Fitting a nanobody to the N-terminal domain of a Thiothrix phage integrase

A lysine projects from a helix of the target, offering its positive charge to a binder in a patch otherwise rich in small, greasy and uncharged polar side chains. The target is the N-terminal SAM-like domain of a phage integrase from Thiothrix, and the binder is a nanobody. All structures and binding effects here are model predictions, and none should be read as an experimental finding.

The target sequence is: MNIKSLLERSVPGAKSTLNAHLKRATQLAQAIHAHYPCKTPYQWQAKHLRWYLETQTSSLANATRYDYWRTCRAVADALGKWPDWEPHLRGDWNHHPTRGLGGRPPKLTNRQKKH

The starting nanobody is: QVQLVESGGGLVQAGGSLRLSCAASGRGADNFAMGWFRQAQGKEREFVATILYVLELTYYTNSVKGRFTISRDDATNTVYLQMNSLKPEDTAIYYCAAVPFINFDEIEEESGYDYWGQGTQVTVSS

Backbone model:
């Protein structure tokens, strides 16, 4: 079963939503398979998706990182793995772009002092 | 260095079939996205088909859907284009193209691919 068929199982509805997930899944799968000895998504573990979110989306806008996390969820759902993988996929990327925003972020003075 | 070697072109009557081959060699070639473009005399080179090995996904230009099939042999790093129900308008030089990492938005664009073969002629007579 290819990635398109997998995503169709977990992303019902409009073809534009499926195509957006397919585009992101194509990018992340190529990166994972270039970095790890995995040949198909059936060989993936949570660490592969986490590696992508952590290292390959770090320069992207928060909304784009959130979209990649949503795609990771769709793939994991299709594989029947989301409950097991979800705790390992939490990070800076899995918050809706409007959640927690009230304009500019707070100053980071206390966090910089912790160094 | 990556090298692409095409074969399988030739002369065939309309309605006939041909199978093109493209063998890829070089470091990392087993993970490349690979595909075919074609150029008819007097026209721009156009996308035909691409296969993404890691996802087993295939993409075709509309005029070849249902007639052409792209496939891959992992053991030999070879991509095939099976061309059935050939028409005179399929007459072109067919080029193999490859890239280590294909941008989804550039799958149908020449700019999406880094490596190119020298081409093989396909001629379909009426």
């Amino acid at each position: 079963m290819n990635i398109k068929s997998l995503l169709e199982r977990s992303v019902p509805g409009a073809k534009s939503t499926l195509n957006a997930h397919l585009k992101r899944a194509t990018q992340l799968a190529q990166a994972i398979h270039a970095h790890y000895p995995c040949k198909t998504p059936y060989q993936w573990q949570a660490k592969h998706l986490r590696w992508y979110l952590e290292t390959q989306t770090s320069s992207l806008a928060n909304a784009t990182r959130y979209d990649y996390w949503r795609t990771c969820r769709a793939v994991a759902d299709a594989l029947g793995k989301w409950p097991d993988w979800e705790p390992h996929l939490r990070g800076d990327w899995n918050h809706h772009p409007t959640r927690g925003l009230g304009g500019r972020p707070p100053k980071l003075t206390n966090r910089q002092k912790k160094h | 260095q990556v090298q692409l070697v095409e074969s399988g072109g030739g002369l065939v009557q309309a309605g006939g079939s041909l199978r093109l081959s493209c063998a890829a060699s070089g470091r990392g070639a087993d993970n490349f996205a690979m595909g075919w473009f074609r150029q008819a005399q007097g026209k721009e080179r156009e996308f035909v088909a691409t296969i993404l090995y890691v996802l087993e996904l295939t993409y075709y230009t509309n005029s070849v859907k249902g007639r052409f099939t792209i496939s891959r042999d992992d053991a030999t790093n070879t991509v095939y284009l099976q061309m059935n129900s050939l028409k005179p308008e399929d007459t072109a030089i067919y080029y193999c193209a490859a890239v280590p990492f294909i941008n989804f938005d550039e799958i149908e664009e020449e700019s999406g691919y880094d490596y190119w073969g020298q081409g093989t002629q396909v001629t379909v007579s009426s």

Residues are numbered sequentially along each chain, with no antibody numbering scheme. The lysine is target K23, and it forms a salt bridge with D105 in the nanobody's CDR3 loop. From the same loop, F104 lies against target L22, K23 and T26, and F101 against target Q27, Q30 and A31. Backbone hydrogen bonds link binder F104 to target Q27 and binder I102 to target Q30. In CDR2, V54 meets target Q30 and H33, L55 meets target I3, T26 and A29, and L57 covers target N2, I3 and K4. Each step alters the current lead, the best design so far, which at first is this starting nanobody.

Would swapping F to E at position 101 be a gain or a loss for binding? A large loss, by prediction. The CDR3 phenylalanine rests on target Q27, Q30 and A31, and with glutamate in its place the complex has no reliable pose. Those target residues offer no positive charge, so a likely reason is that a carboxylate is costly to pull out of water here. The lead keeps F101.

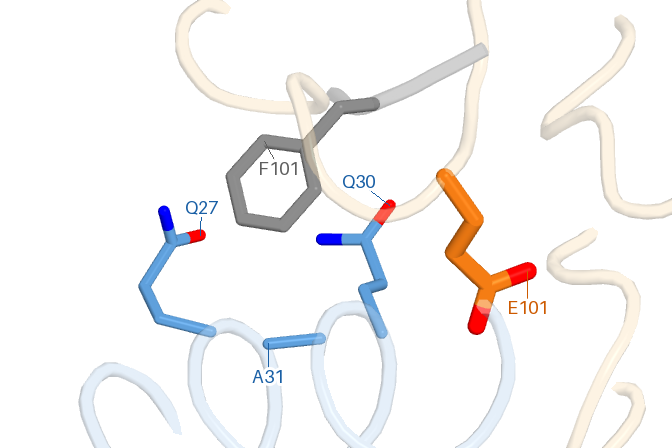
F to E at position 101 near target Q27, Q30 and A31, with the variant laid onto the earlier pose, the old side chain gray, the new one orange and target residues blue. Each close-up shows one of several predicted models, with close polar atoms joined by dashes; the text goes by what most predictions agree on, which may be fewer bonds.

Could F to Y at position 104 give the binder a tighter hold? Yes, the predicted hold is tighter. Tyrosine covers the same target L22, K23 and T26 as phenylalanine, though the backbone hydrogen bond to target Q27 disappears. Binder V54 gains target A29 and binder L55 gains target A25, while binder F101 leaves target A31. The hydroxyl shows no hydrogen bond of its own, so the benefit may come from a small shift that seats CDR2 better. Y104 joins the lead.

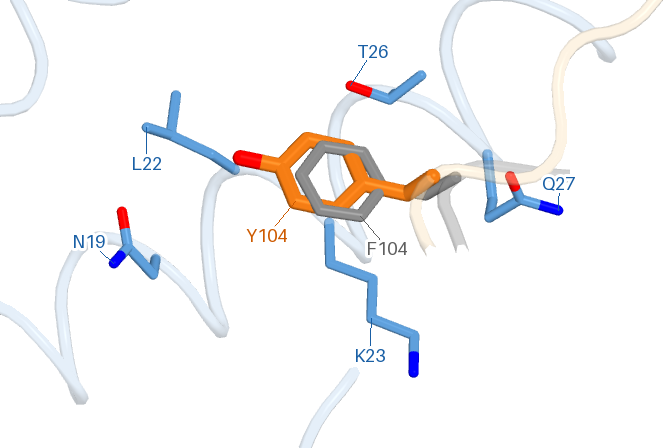
F to Y at position 104, with target N19, L22, K23, T26 and Q27.

What is the expected effect of L to N at position 55? Binding is likely much impaired. This CDR2 leucine sits against target I3, A25 and A29, all nonpolar, and the asparagine variant cannot be placed on the target with confidence. Asparagine is branched much like leucine, but its amide needs hydrogen-bond partners that those side chains cannot supply, which may explain the result. L55 stays.

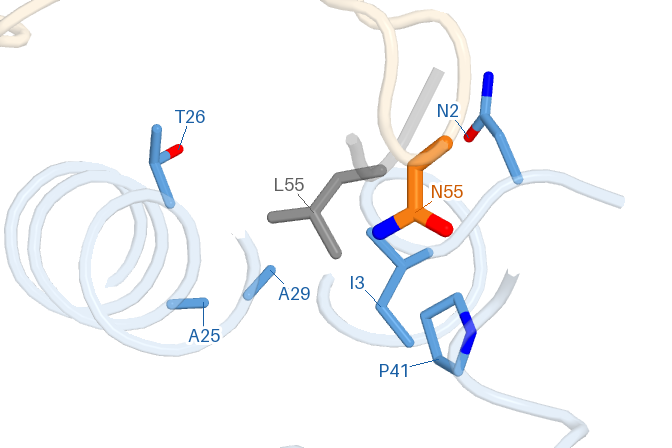
L to N at position 55, laid onto the earlier pose, with target I3, A25, T26 and A29 among the residues drawn.

How does E to M at position 56 rank against the current lead? Far below it in predicted binding. The CDR2 glutamate lies against target N2, whereas methionine only grazes it. So small a change in contact does not explain so large a drop. Perhaps the acid helps the loop keep its shape or suits the polar surroundings, but that is a guess. The lead retains E56.

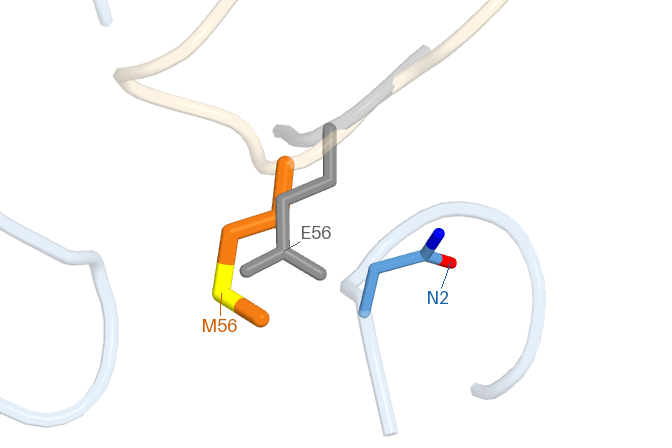
E to M at position 56, beside target N2.

If we swap Y to W at position 104, does binding go down? Yes, it is predicted to drop. Tryptophan still covers target L22, K23 and T26. It even restores the backbone hydrogen bond to target Q27, and binder L57 picks up target N2. However, binder V54 loses target A29 and binder L55 loses target A25, the very contacts that arrived with tyrosine. Across the three aromatic residues, snug CDR2 packing seems to count for more than the bond to Q27. Y104 remains.

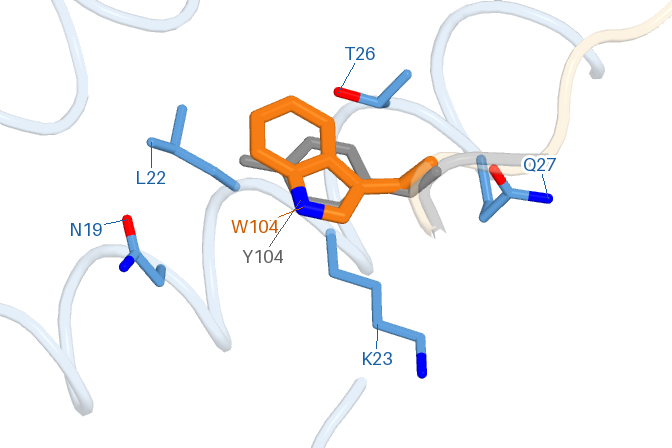
Y to W at position 104, with target N19, L22, K23, T26 and Q27.

Would L to A at position 57, together with D to E at position 105, be a gain or a loss? The model predicts a large loss. In the lead, L57 spans target K4 and L22, but alanine reaches only K4. Glutamate at 105 keeps the packing and salt bridge that aspartate makes with target K23. New contacts appear from binder Y53 to target K39 and binder Y59 to target K4, along with a backbone hydrogen bond from binder E56 to target N2, yet they do not compensate. Uncovering target L22 is a plausible cost, although this step cannot divide the blame between the swaps. Neither is kept.

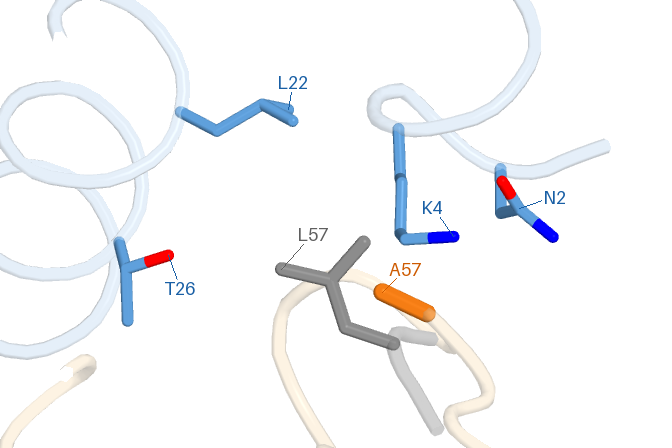
L to A at position 57, with target N2, K4, L22 and T26.

Could F to I at position 101 tighten the hold? No, the modelled hold stays similar. In the current lead the phenylalanine leans on target Q30, and isoleucine does likewise. Set beside the glutamate result, this suggests that the position favors a nonpolar side chain without requiring a ring. The lead continues with F101.

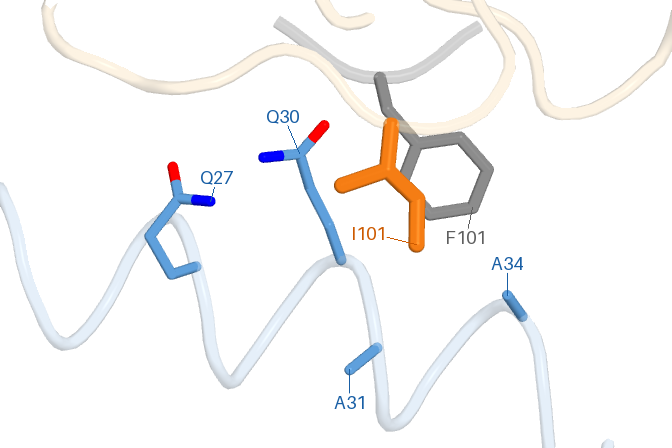
F to I at position 101, with target Q27, Q30, A31 and A34.

What should we expect from V to N at position 54? Binding is likely impaired. The CDR2 valine nestles against target A29, Q30 and H33, while asparagine merely brushes target H33 and K39. Its neighbor L55 also comes away from target I3 and A25. Binder L57 gains target N2 and I3, and the backbone bond from binder Y104 to target Q27 returns, but these are not enough. A polar side chain here appears to unsettle the greasy core of the contact, and V54 is retained.

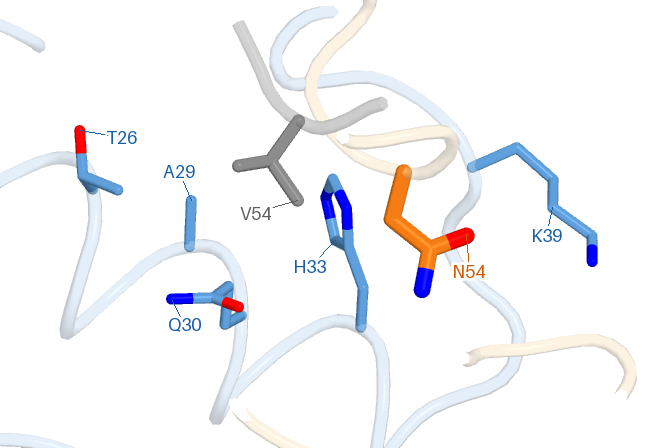
V to N at position 54, with target T26, A29, Q30, H33 and K39.

Where does a variant with A to N at position 29 and N to L at position 31 rank against the current lead? Above it, according to the prediction. Neither of these binder CDR1 positions has a steady contact beforehand, and the new residues only skim target H33. The clearer change is next door, where binder F32 now rests on target A29 and Q30. Binder V54 gives up those same residues and gains target T40. The swaps may work indirectly by repositioning CDR1, and neither can be credited alone. Both enter the lead.

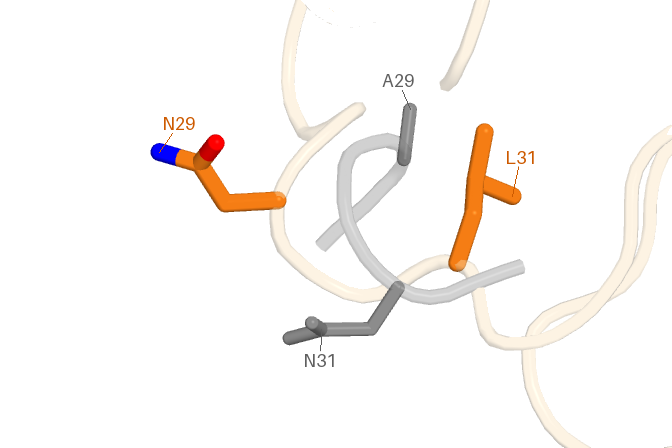
A to N at position 29 and N to L at position 31 of the binder, with no target residue close enough to be drawn.

If we introduce V to G at position 54, does binding fall? Yes, the computed binding falls. Valine now sits against target H33, T40 and P41, whereas glycine has only faint contact with target K39, T40 and P41. Binder L55 gains target P41 and a backbone-to-backbone hydrogen bond with target I3, and binder Y53 reaches target K39. Meanwhile L55 loses target A25 and binder L57 loses target L22. Removing the side chain probably leaves a gap and loosens the loop, so the lead keeps its valine.

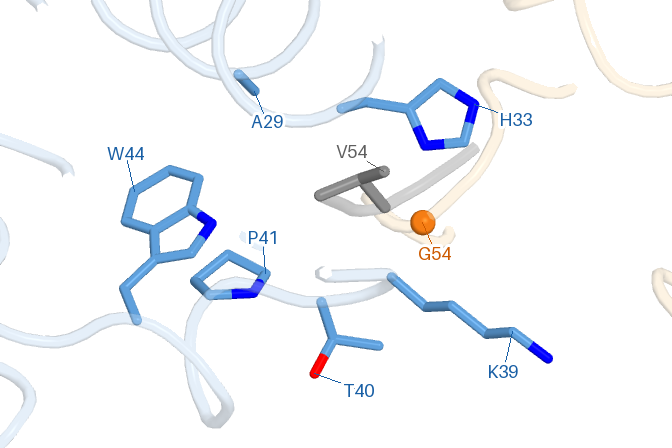
V to G at position 54, with target A29, H33, K39, T40, P41 and W44.

Would F to H at position 32 be a gain or a loss? A predicted gain. The CDR1 phenylalanine lies on target A29, Q30 and H33. Histidine stays against Q30 and H33 and adds a hydrogen bond to H33, which a phenyl ring cannot make. Binder V54 trades target T40 for the vacated A29, and binder D105 gains packing against target K23. A smaller, polar ring seems to suit this polar stretch of helix while leaving the alanine to valine. H32 is carried forward.

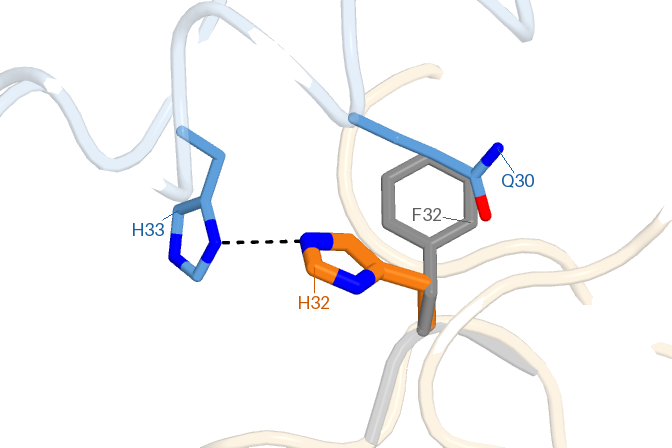
F to H at position 32, with target Q30 and H33 and the old binder laid onto the new pose.

Could D to E at position 105, this time alone, give a tighter hold? No, the predicted hold is looser. Both acids lie against target K23 and form the salt bridge, and binder L52 even gains target T26, so the contacts do not explain the decline. Glutamate's longer, more flexible chain may cost more to fix in place. This swap could therefore account for part of the loss seen when it accompanied alanine at 57, though the lead has changed since. D105 stays.

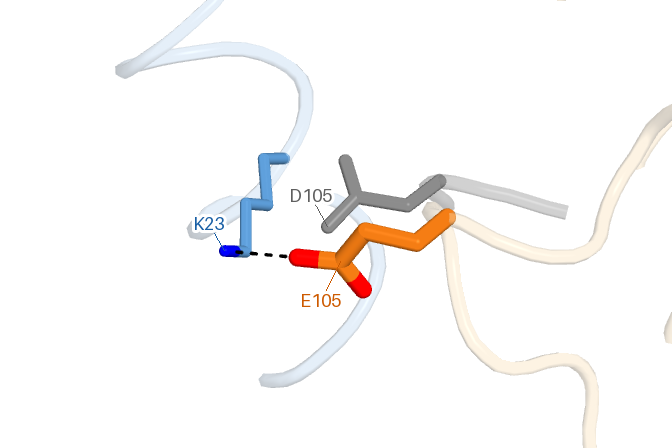
D to E at position 105, beside target K23.

What is the likely outcome of G to A at position 112? Binding is expected to be much impaired. Neither residue at this CDR3 position has a steady contact with the target, so the interface offers no direct explanation. Glycine can adopt backbone angles that strain alanine, and the loop may depend on that freedom. G112 is kept.

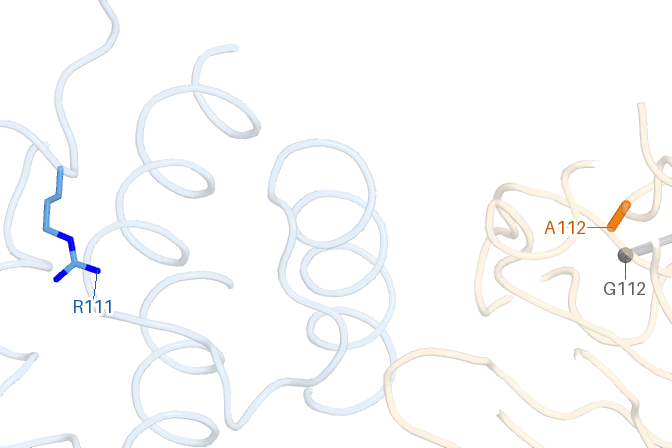
G to A at position 112, with target R111.

How should Y to I at position 113 be ranked against the current lead? Far below it in the model. This CDR3 tyrosine makes no lasting contact with the target, yet the isoleucine variant yields no dependable pose. Aromatic residues near the end of CDR3 often brace the loop against the body of a nanobody, and losing such support is one possible cause. The lead holds on to Y113.

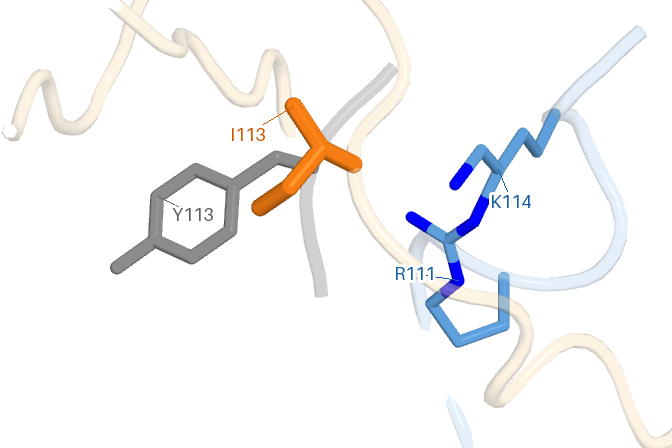
Y to I at position 113, laid onto the earlier pose, with target R111 and K114.

So if we swap V to W at position 54, does binding go down? Yes, it is predicted to drop sharply. Valine fits against target A29, H33 and P41, and tryptophan keeps A29 and H33 but misses P41. Binder Y53 also loses target H33, and binder D105 loses its packing on target K23. The bulky ring may prop the surfaces apart. Together with asparagine and glycine, it points to a site that favors a compact nonpolar side chain, and V54 remains.

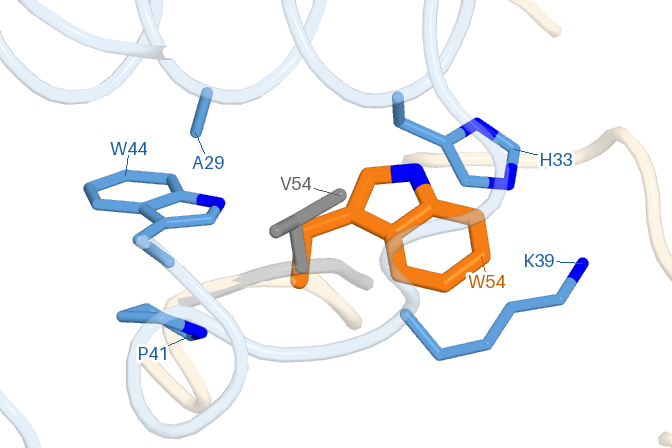
V to W at position 54, with target A29, H33, K39, P41 and W44.

The best design overall combines F to Y at position 104, A to N at position 29, N to L at position 31 and F to H at position 32. Its predicted binding is far better than that of the start, and its interface is modelled with confidence.

Its sequence is: QVQLVESGGGLVQAGGSLRLSCAASGRGNDLHAMGWFRQAQGKEREFVATILYVLELTYYTNSVKGRFTISRDDATNTVYLQMNSLKPEDTAIYYCAAVPFINYDEIEEESGYDYWGQGTQVTVSS

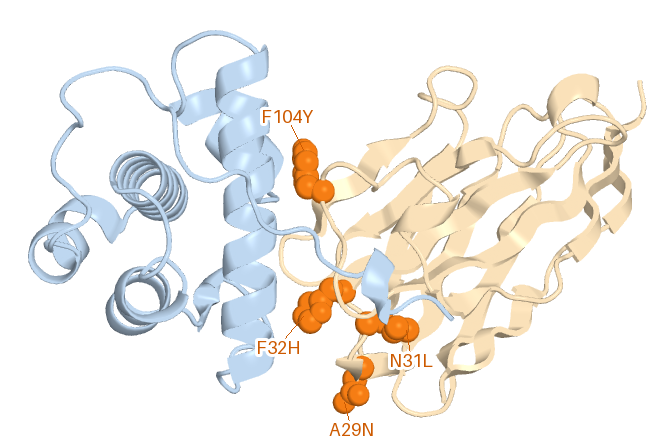
The whole final complex, with the target pale blue, the binder pale orange and the side chains that differ from the start as orange spheres.

For this target, the predictions favor a nonpolar CDR2 center with well-matched polar contacts around it. Binder position 54 suits a compact valine against target A29, H33 and P41, and position 55 a leucine against target I3, A25 and A29. Leucine at 57 covers target K4 and L22, although its value is not tested alone. In CDR1, the favored arrangement is histidine at 32 hydrogen bonding to target H33, with asparagine at 29 and leucine at 31 as a pair. In CDR3, position 101 accepts phenylalanine or isoleucine against target Q30, beside the backbone bond from binder I102 to the same glutamine. Tyrosine at 104 is preferred over target L22, K23 and T26, and aspartate at 105 is the preferred partner for K23.

The predictions argue against asparagine at binder positions 54 and 55, glycine or tryptophan at 54, glutamate at 101 or 105, and tryptophan at 104. They also favor keeping binder E56, G112 and Y113, whose importance is hard to guess from their contacts. An added hydrogen bond is no assurance of a predicted gain when it comes with the loss of nonpolar packing.